# Shaping a minibinder against an ABM domain-containing protein

The target is an ABM domain-containing protein from Alphaproteobacteria.

Target sequence: MILIEGTVRIPPANLEKARGVMEQMIRASRAEAGCIDYAYSVDVLDPGLIRVNERWESREALAAHFKTAHMATWRSFFPELGITDRSLRLYEADPEPI

Starting minibinder sequence: GRVFTIKELQEWAKELFAYIKEKNPEIESLELHPASEGENFDYVFVQVWYKSAELKEIIMTKEQFYQKYLEMKKEKEKEQ

Predicted complex (target, then binder):
Amino acid sequence: MILIEGTVRIPPANLEKARGVMEQMIRASRAEAGCIDYAYSVDVLDPGLIRVNERWESREALAAHFKTAHMATWRSFFPELGITDRSLRLYEADPEPI
Amino acid sequence: GRVFTIKELQEWAKELFAYIKEKNPEIESLELHPASEGENFDYVFVQVWYKSAELKEIIMTKEQFYQKYLEMKKEKEKEQ
């Protein structure tokens, strides 16, 4: 399993404007083959920080995700929305039993 | 101004990214992605994968990307 965690920065004033675009990106990503989970969350202490959490079955599924039409559409809004500092980290791991 | 095609940008990216990787051993790979489908786009994204498994994305205009390529060409000439 591939876990992606990281952050992207957005001016807080643009969060309402970005909501629909983010929702569509999340819904389209969750529908991809090999997507286990895909989420954006606003940090409670830093409203300009969006936390990204993704889970993918394989590196191949993740590579395909980066080439999708909805990914290109999401990227096209970054200048207008002031989205910057996209920084992600990849982990290869599986959940351990409790 | 000049119209930059995806094919032209990808050809320049091949040489530019090879040079960047040579100078930055912590980098695993780089990829160029246009900001929209087709040829009607103003921006590109440079996706940088680090050996540490970190991913950074850098947005720039097509013109800015081309200027980075020209700067690399000039630096390579100085190194010969």

All structures and binding effects described here are inferred by computation, and none has been measured.

## The edge of the third strand

E54K in the binder, when compared with the starting design, produces looser predicted binding. E54 lies on the binder's third strand, which pairs backbone to backbone with the target strand running from S87 to L90. The glutamate forms a salt bridge with the target's R89 and a hydrogen bond with its S87. With lysine, the model finds no reliable placement for the binder, so the new contacts are unknown. A likely cause is that a positive charge now faces the arginine, replacing attraction with repulsion. E54 stays.

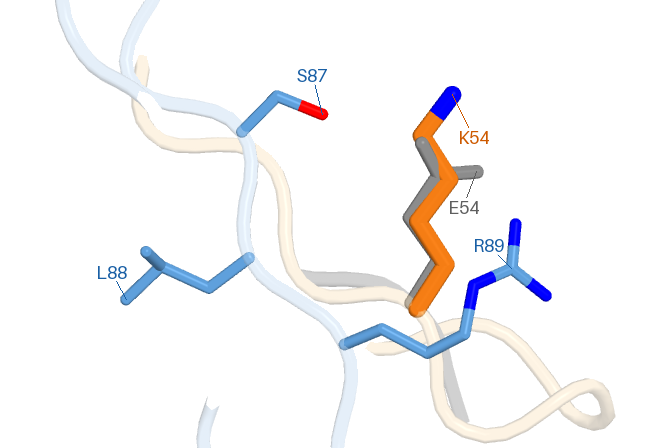
E54K beside target residues S87, L88 and R89, with the old side chain in gray, the new one in orange and the target's residues in blue. Each close-up shows one of several predicted models, with close polar atoms joined by dashes; only those that persist from model to model count as bonds in the text.

With A53G, the binder is predicted to bind the target as before. A53, on the same strand, makes a backbone hydrogen bond with the target's L90 and rests its methyl group against that leucine. Glycine keeps the bond and gives up the packing, while the binder's K56 stops leaning on the target's S87. These small nonpolar contacts seem to contribute little, and the alanine is retained.

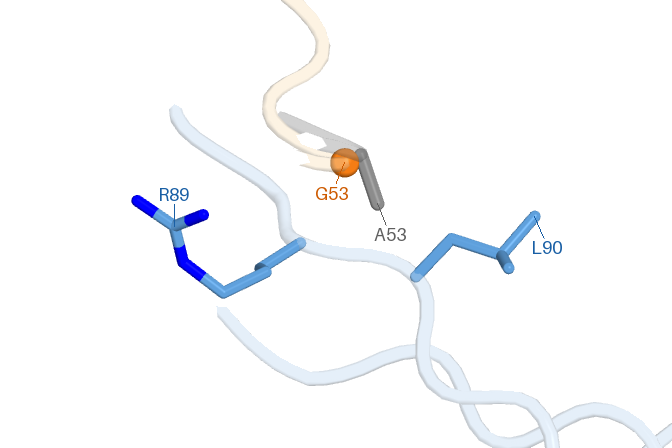
A53G with target residues R89 and L90.

If the binder instead acquires A53M, the complex is expected to be as stable as before. Methionine makes the same backbone bond and the same kind of contact with the target's L90 as alanine does. Its longer side chain finds no new partner, which suggests that there is room here but no pocket that rewards filling. The starting design remains the best so far.

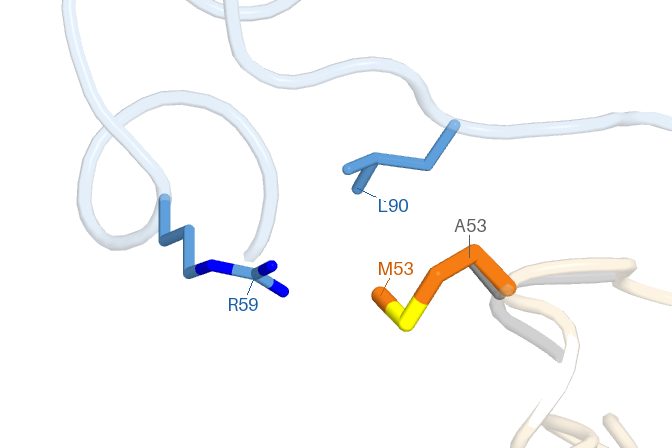
A53M with target residues R59 and L90.

## The helical face

The E37F variant is predicted to bind the target about as well as the best design so far. Position 37 belongs to the loop between the binder's first and second strands. The glutamate lies against the target's helical residue A69 without forming a salt bridge, and phenylalanine simply takes over that contact. An alanine offers an aromatic ring little surface to cover, which may explain the lack of gain. The mutation is not kept.

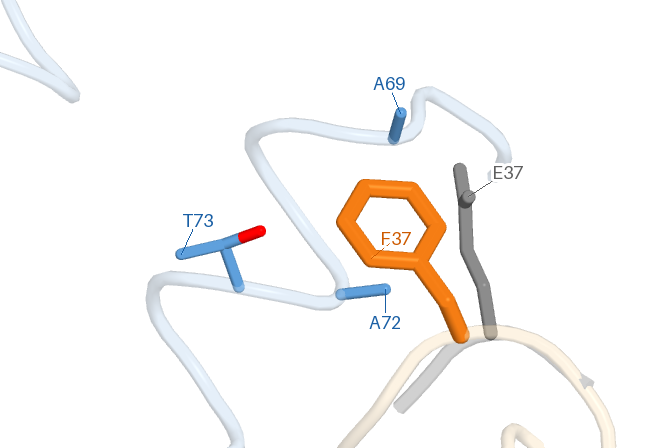
E37F near target residues A69, A72 and T73.

H33Y, set against the best design so far, produces tighter binding in the model. The histidine, on the binder's first strand, lies against the target's R75. Tyrosine keeps that contact and also reaches the target's F66, and the binder's A35 now settles against R75 too. Aromatic rings pack well against one another and against the long, flat-ended side chain of arginine, so the larger ring probably helps by spanning both partners. H33Y is carried forward.

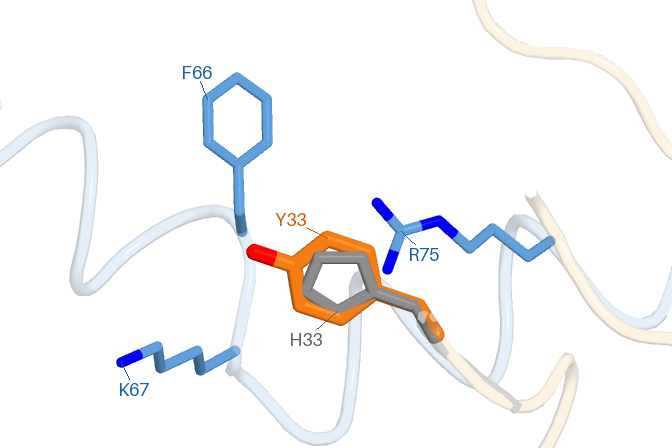
H33Y with target residues F66, K67 and R75.

With I59Y added, the binder is expected to bind the target more readily. I59, on the third strand, touches only the target's P79. Tyrosine covers both F78 and P79, and its hydroxyl hydrogen-bonds to the target backbone at I83, in a loop. The site appears to suit a side chain with a nonpolar body and a polar tip. The gain comes even though the binder's A35 loses a backbone hydrogen bond with the target's S76. The best design so far is now H33Y+I59Y.

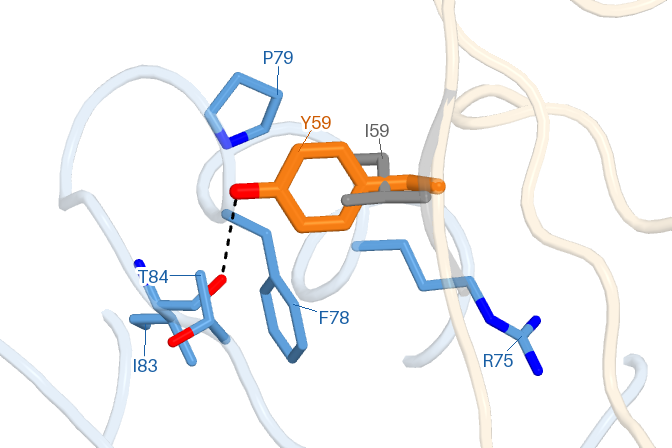
I59Y among target residues R75, F78, P79, I83 and T84.

Should the binder then acquire Y59R, the modelled complex becomes far less stable. The tyrosine's contacts with the target's F78, P79 and I83 give way to a prediction too uncertain to interpret. Arginine is also long and can donate hydrogen bonds, but it is flexible and charged. It plausibly makes a poor cover for the nonpolar F78 and P79, on a face that already carries the positive R75 and R86. Y59 is retained.

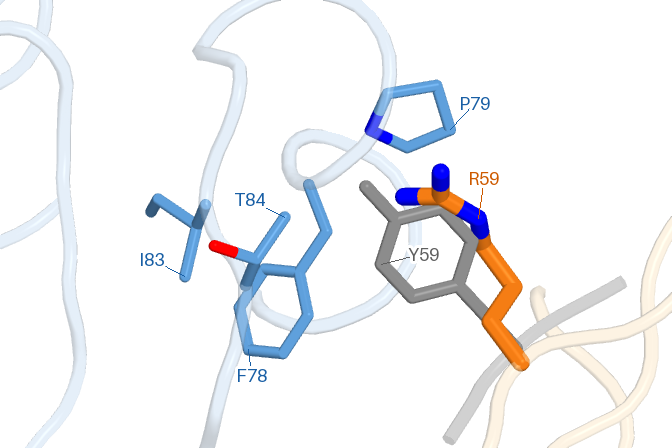
Y59R with target residues F78, P79, I83 and T84.

The Q47K variant is predicted to bind far less avidly than the best design so far. Q47 projects from the binder's second strand onto the target's F66. The lysine variant has no dependable bound structure, so any explanation is tentative. Glutamine is polar but neutral, whereas lysine would bring a charge that is costly to bury beside F66 and could be repelled by the target's R75. The glutamine stays.

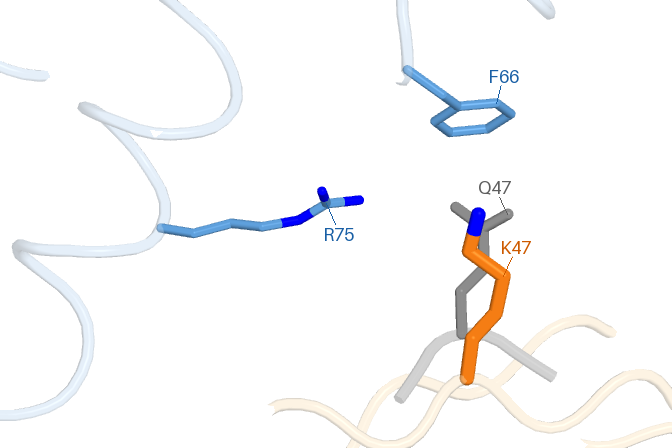
Q47K with target residues F66 and R75.

Y33H, which restores the original histidine while keeping Y59, produces much looser predicted binding than the best design so far. The tyrosine spans the target's F66 and R75, but the histidine now holds no consistent contact with the target, and the binder's A35 comes away from R75. This supports the idea that the larger ring secures the first strand against the helical face. Histidine did touch R75 in the starting design, so what a residue achieves can depend on the rest of the binder. Y33 remains.

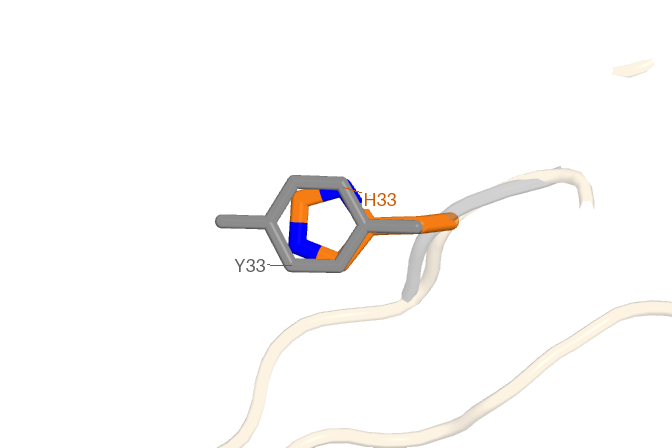
Y33H, with the old binder laid onto the new pose and no target residue close enough to be drawn.

Carrying E37D, the binder is expected to bind the target as before. Aspartate keeps the negative charge on a shorter side chain, and the loop's packing against the target's A69 dwindles to a graze of A69 and A72. As with phenylalanine, the outcome suggests that little depends on this side chain. E37 is left in place.

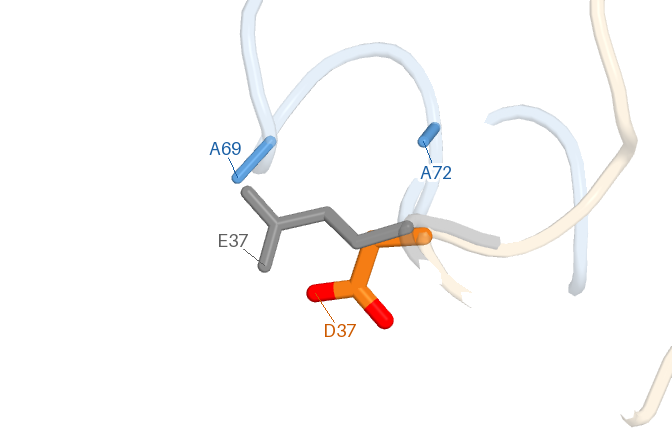
E37D near target residues A69 and A72.

Once the binder acquires Y43R, the complex is computed to be far less stable. Y43, on the second strand, rests on the target's P79, a favorable pairing because proline rings stack well against aromatic faces. With arginine, the model cannot settle on a trustworthy arrangement of the two proteins. The result echoes Y59R and suggests that the surface around P79 prefers a ring to a flexible, positively charged chain. Y43 is kept.

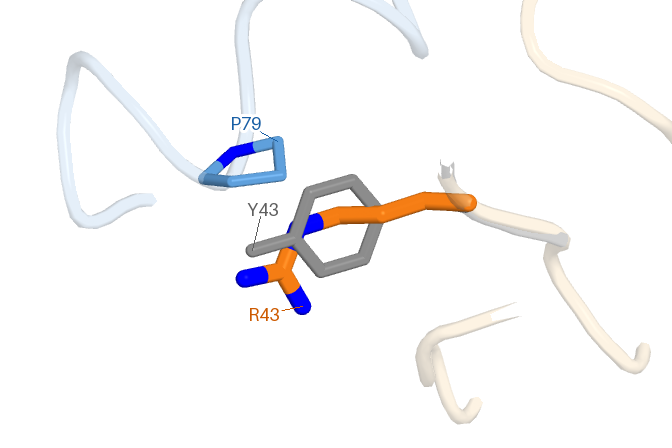
Y43R by target residue P79, with the variant laid onto the earlier design's pose.

## Side chains along the binder's sheet

The L55I variant is predicted to bind the target more avidly than the best design so far. L55, in the middle of the third strand, makes a backbone hydrogen bond with the target's L88 and packs against F66 and L88. Isoleucine keeps the bond but loses that packing, so the contacts do not explain the gain. One possibility is that isoleucine, which branches at the beta carbon and favors strand conformations, steadies the backbone for pairing. The best design so far becomes H33Y+L55I+I59Y.

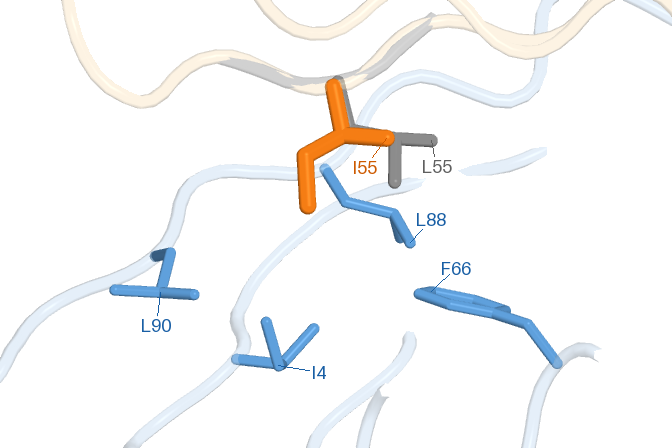
L55I among target residues I4, F66, L88 and L90.

I55S, compared with that design, produces looser binding in the model. Serine still makes the backbone bond with the target's L88, but the changes spread along the strand. The binder's S52 loses its backbone hydrogen bond to the target's R89, and A53 stops packing against L90. A hydrogen bond gained between the binder's K56 and the target's S87 does not make up the difference. A small polar residue probably supports the strand less well than isoleucine and is less at home in these nonpolar surroundings. I55 stays.

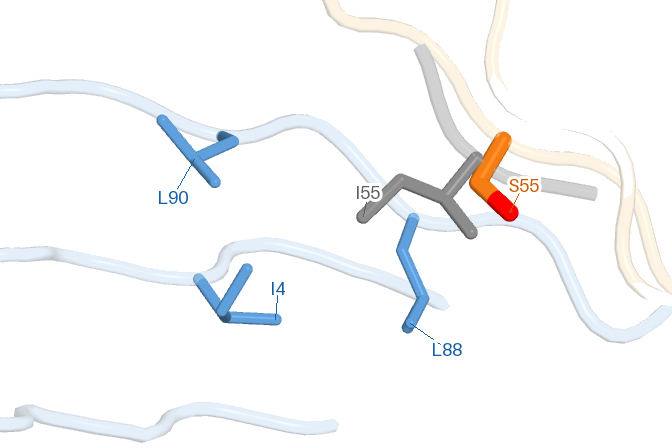
I55S with target residues I4, L88 and L90.

With A53K, the binder is predicted to bind the target as before. Lysine preserves both the backbone bond and the packing with the target's L90. It also brings its positive charge near the target's R59 at no evident cost, perhaps because its flexible tip can remain in water. Alanine, glycine, methionine and lysine all perform alike here, and all share the backbone bond. A53 is retained.

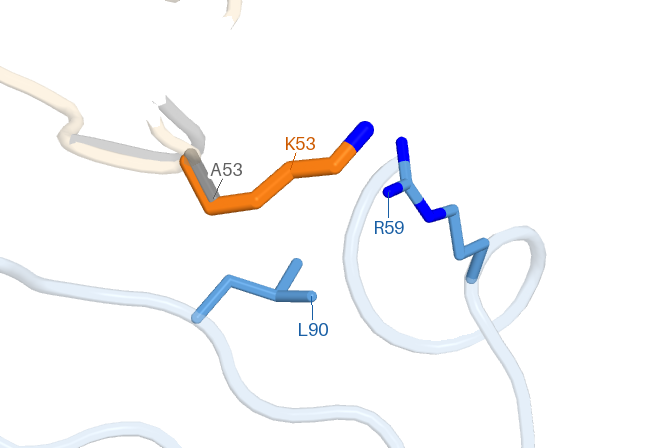
A53K with target residues R59 and L90.

If the binder acquires F45W, the complex is expected to be far less stable. F45, on the second strand, lies against the target's R75 and F78. Tryptophan touches the same residues, but the interface rearranges around it. The binder's A35 shifts from the target's R75 to S76, and I55 gains contact with L88. Meanwhile A53 loses its packing on the target's L90, and Y59 loses its hydrogen bond to the backbone of I83. The bulkier ring seems to push neighboring contacts out of position at a site that phenylalanine already fills. F45 is kept.

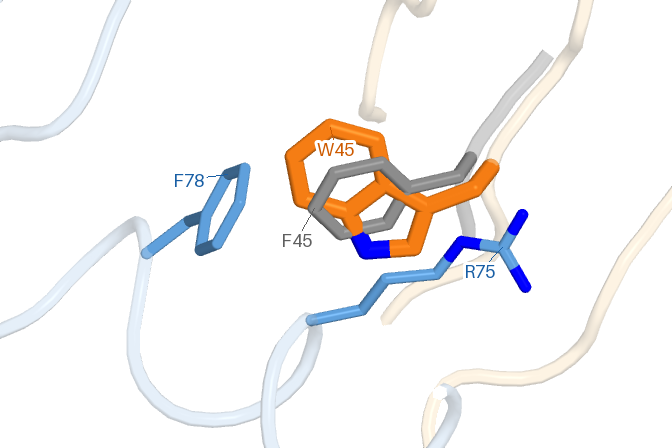
F45W with target residues R75 and F78.

## The loop between the first and second strands

The E37P variant is predicted to bind about as well as the best design so far. Proline keeps the contact with the target's A69 and adds one with A72, yet neither this packing nor the stiffer backbone brings a clear benefit. Position 37 has now accepted acidic, aromatic and cyclic side chains alike, as might be expected at the rim of an interface. The glutamate stays.

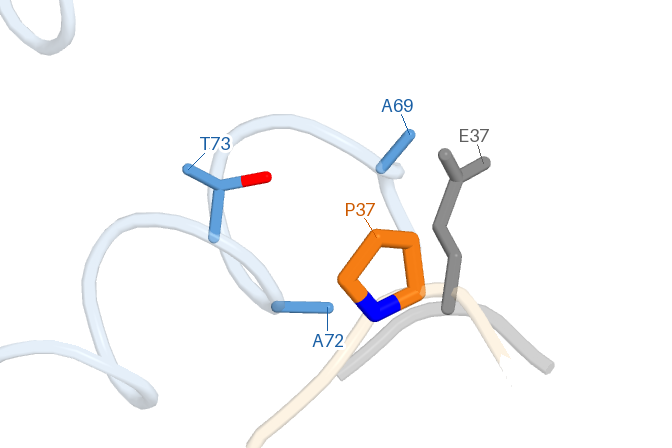
E37P near target residues A69, A72 and T73.

S36G in the binder, when compared with the best design so far, produces tighter predicted binding. The serine only brushes the target's A72, whereas glycine forms a backbone-to-backbone hydrogen bond with it. Glycine has no side chain and can adopt backbone angles that are difficult for other residues, which probably lets the loop approach the helix closely enough to bond. S36G is carried forward.

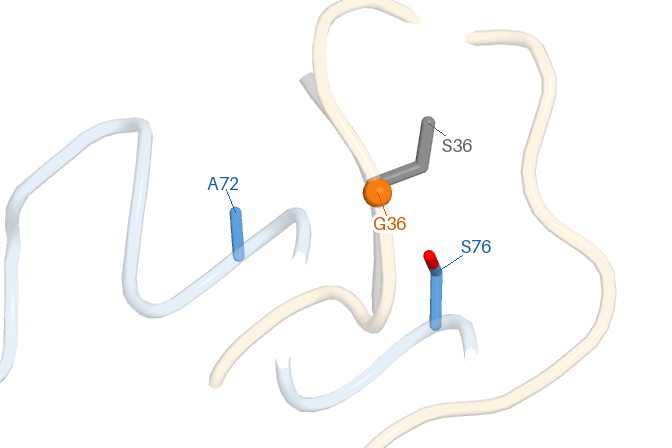
S36G with target residues A72 and S76.

## The interface as a whole

The best design overall is H33Y+S36G+L55I+I59Y. It is predicted to bind far better than the starting design, and its interface is modelled with confidence.

Final sequence: GRVFTIKELQEWAKELFAYIKEKNPEIESLELYPAGEGENFDYVFVQVWYKSAEIKEIYMTKEQFYQKYLEMKKEKEKEQ

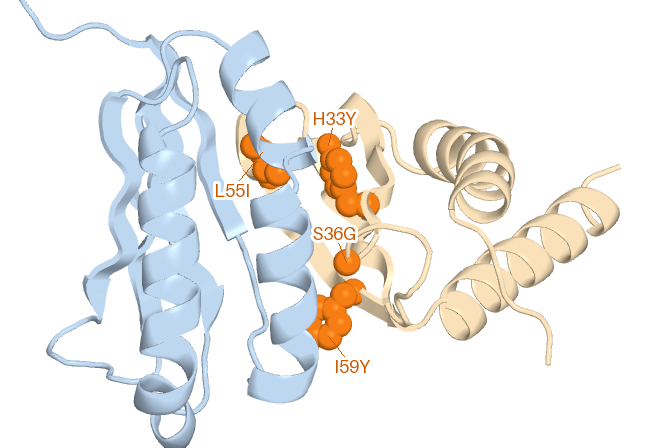
The final complex, with the target in pale blue, the binder in pale orange and the side chains that differ from the start as orange spheres.

The predictions favor a binder that pairs a strand with the target's R86 to L90 segment and lays aromatic rings across the neighboring helices. In the strand, binder positions 53, 55 and 57 supply the backbone pairing, and isoleucine does best of the residues tried at 55. Acidic side chains complement the target's arginines: E54 meets R89, and E57, which is never varied, meets R75 and R86.

On the helical face, the models favor tyrosine at binder position 33, against the target's F66, K67 and R75, and phenylalanine at 45, against R75 and F78. Tyrosines at 43 and 59 cover the target's P79, with Y59 also reaching F78 and the backbone of I83. The neutral Q47 and the unvaried W49 rest on the target's F66, and glycine at 36 lets the loop bond to A72. Binder positions 37 and 53 tolerate every side chain tried.

The predictions disfavor positive charge at binder positions 43, 47, 54 and 59, the smaller histidine at 33, the larger tryptophan at 45, and a small polar residue such as serine at 55.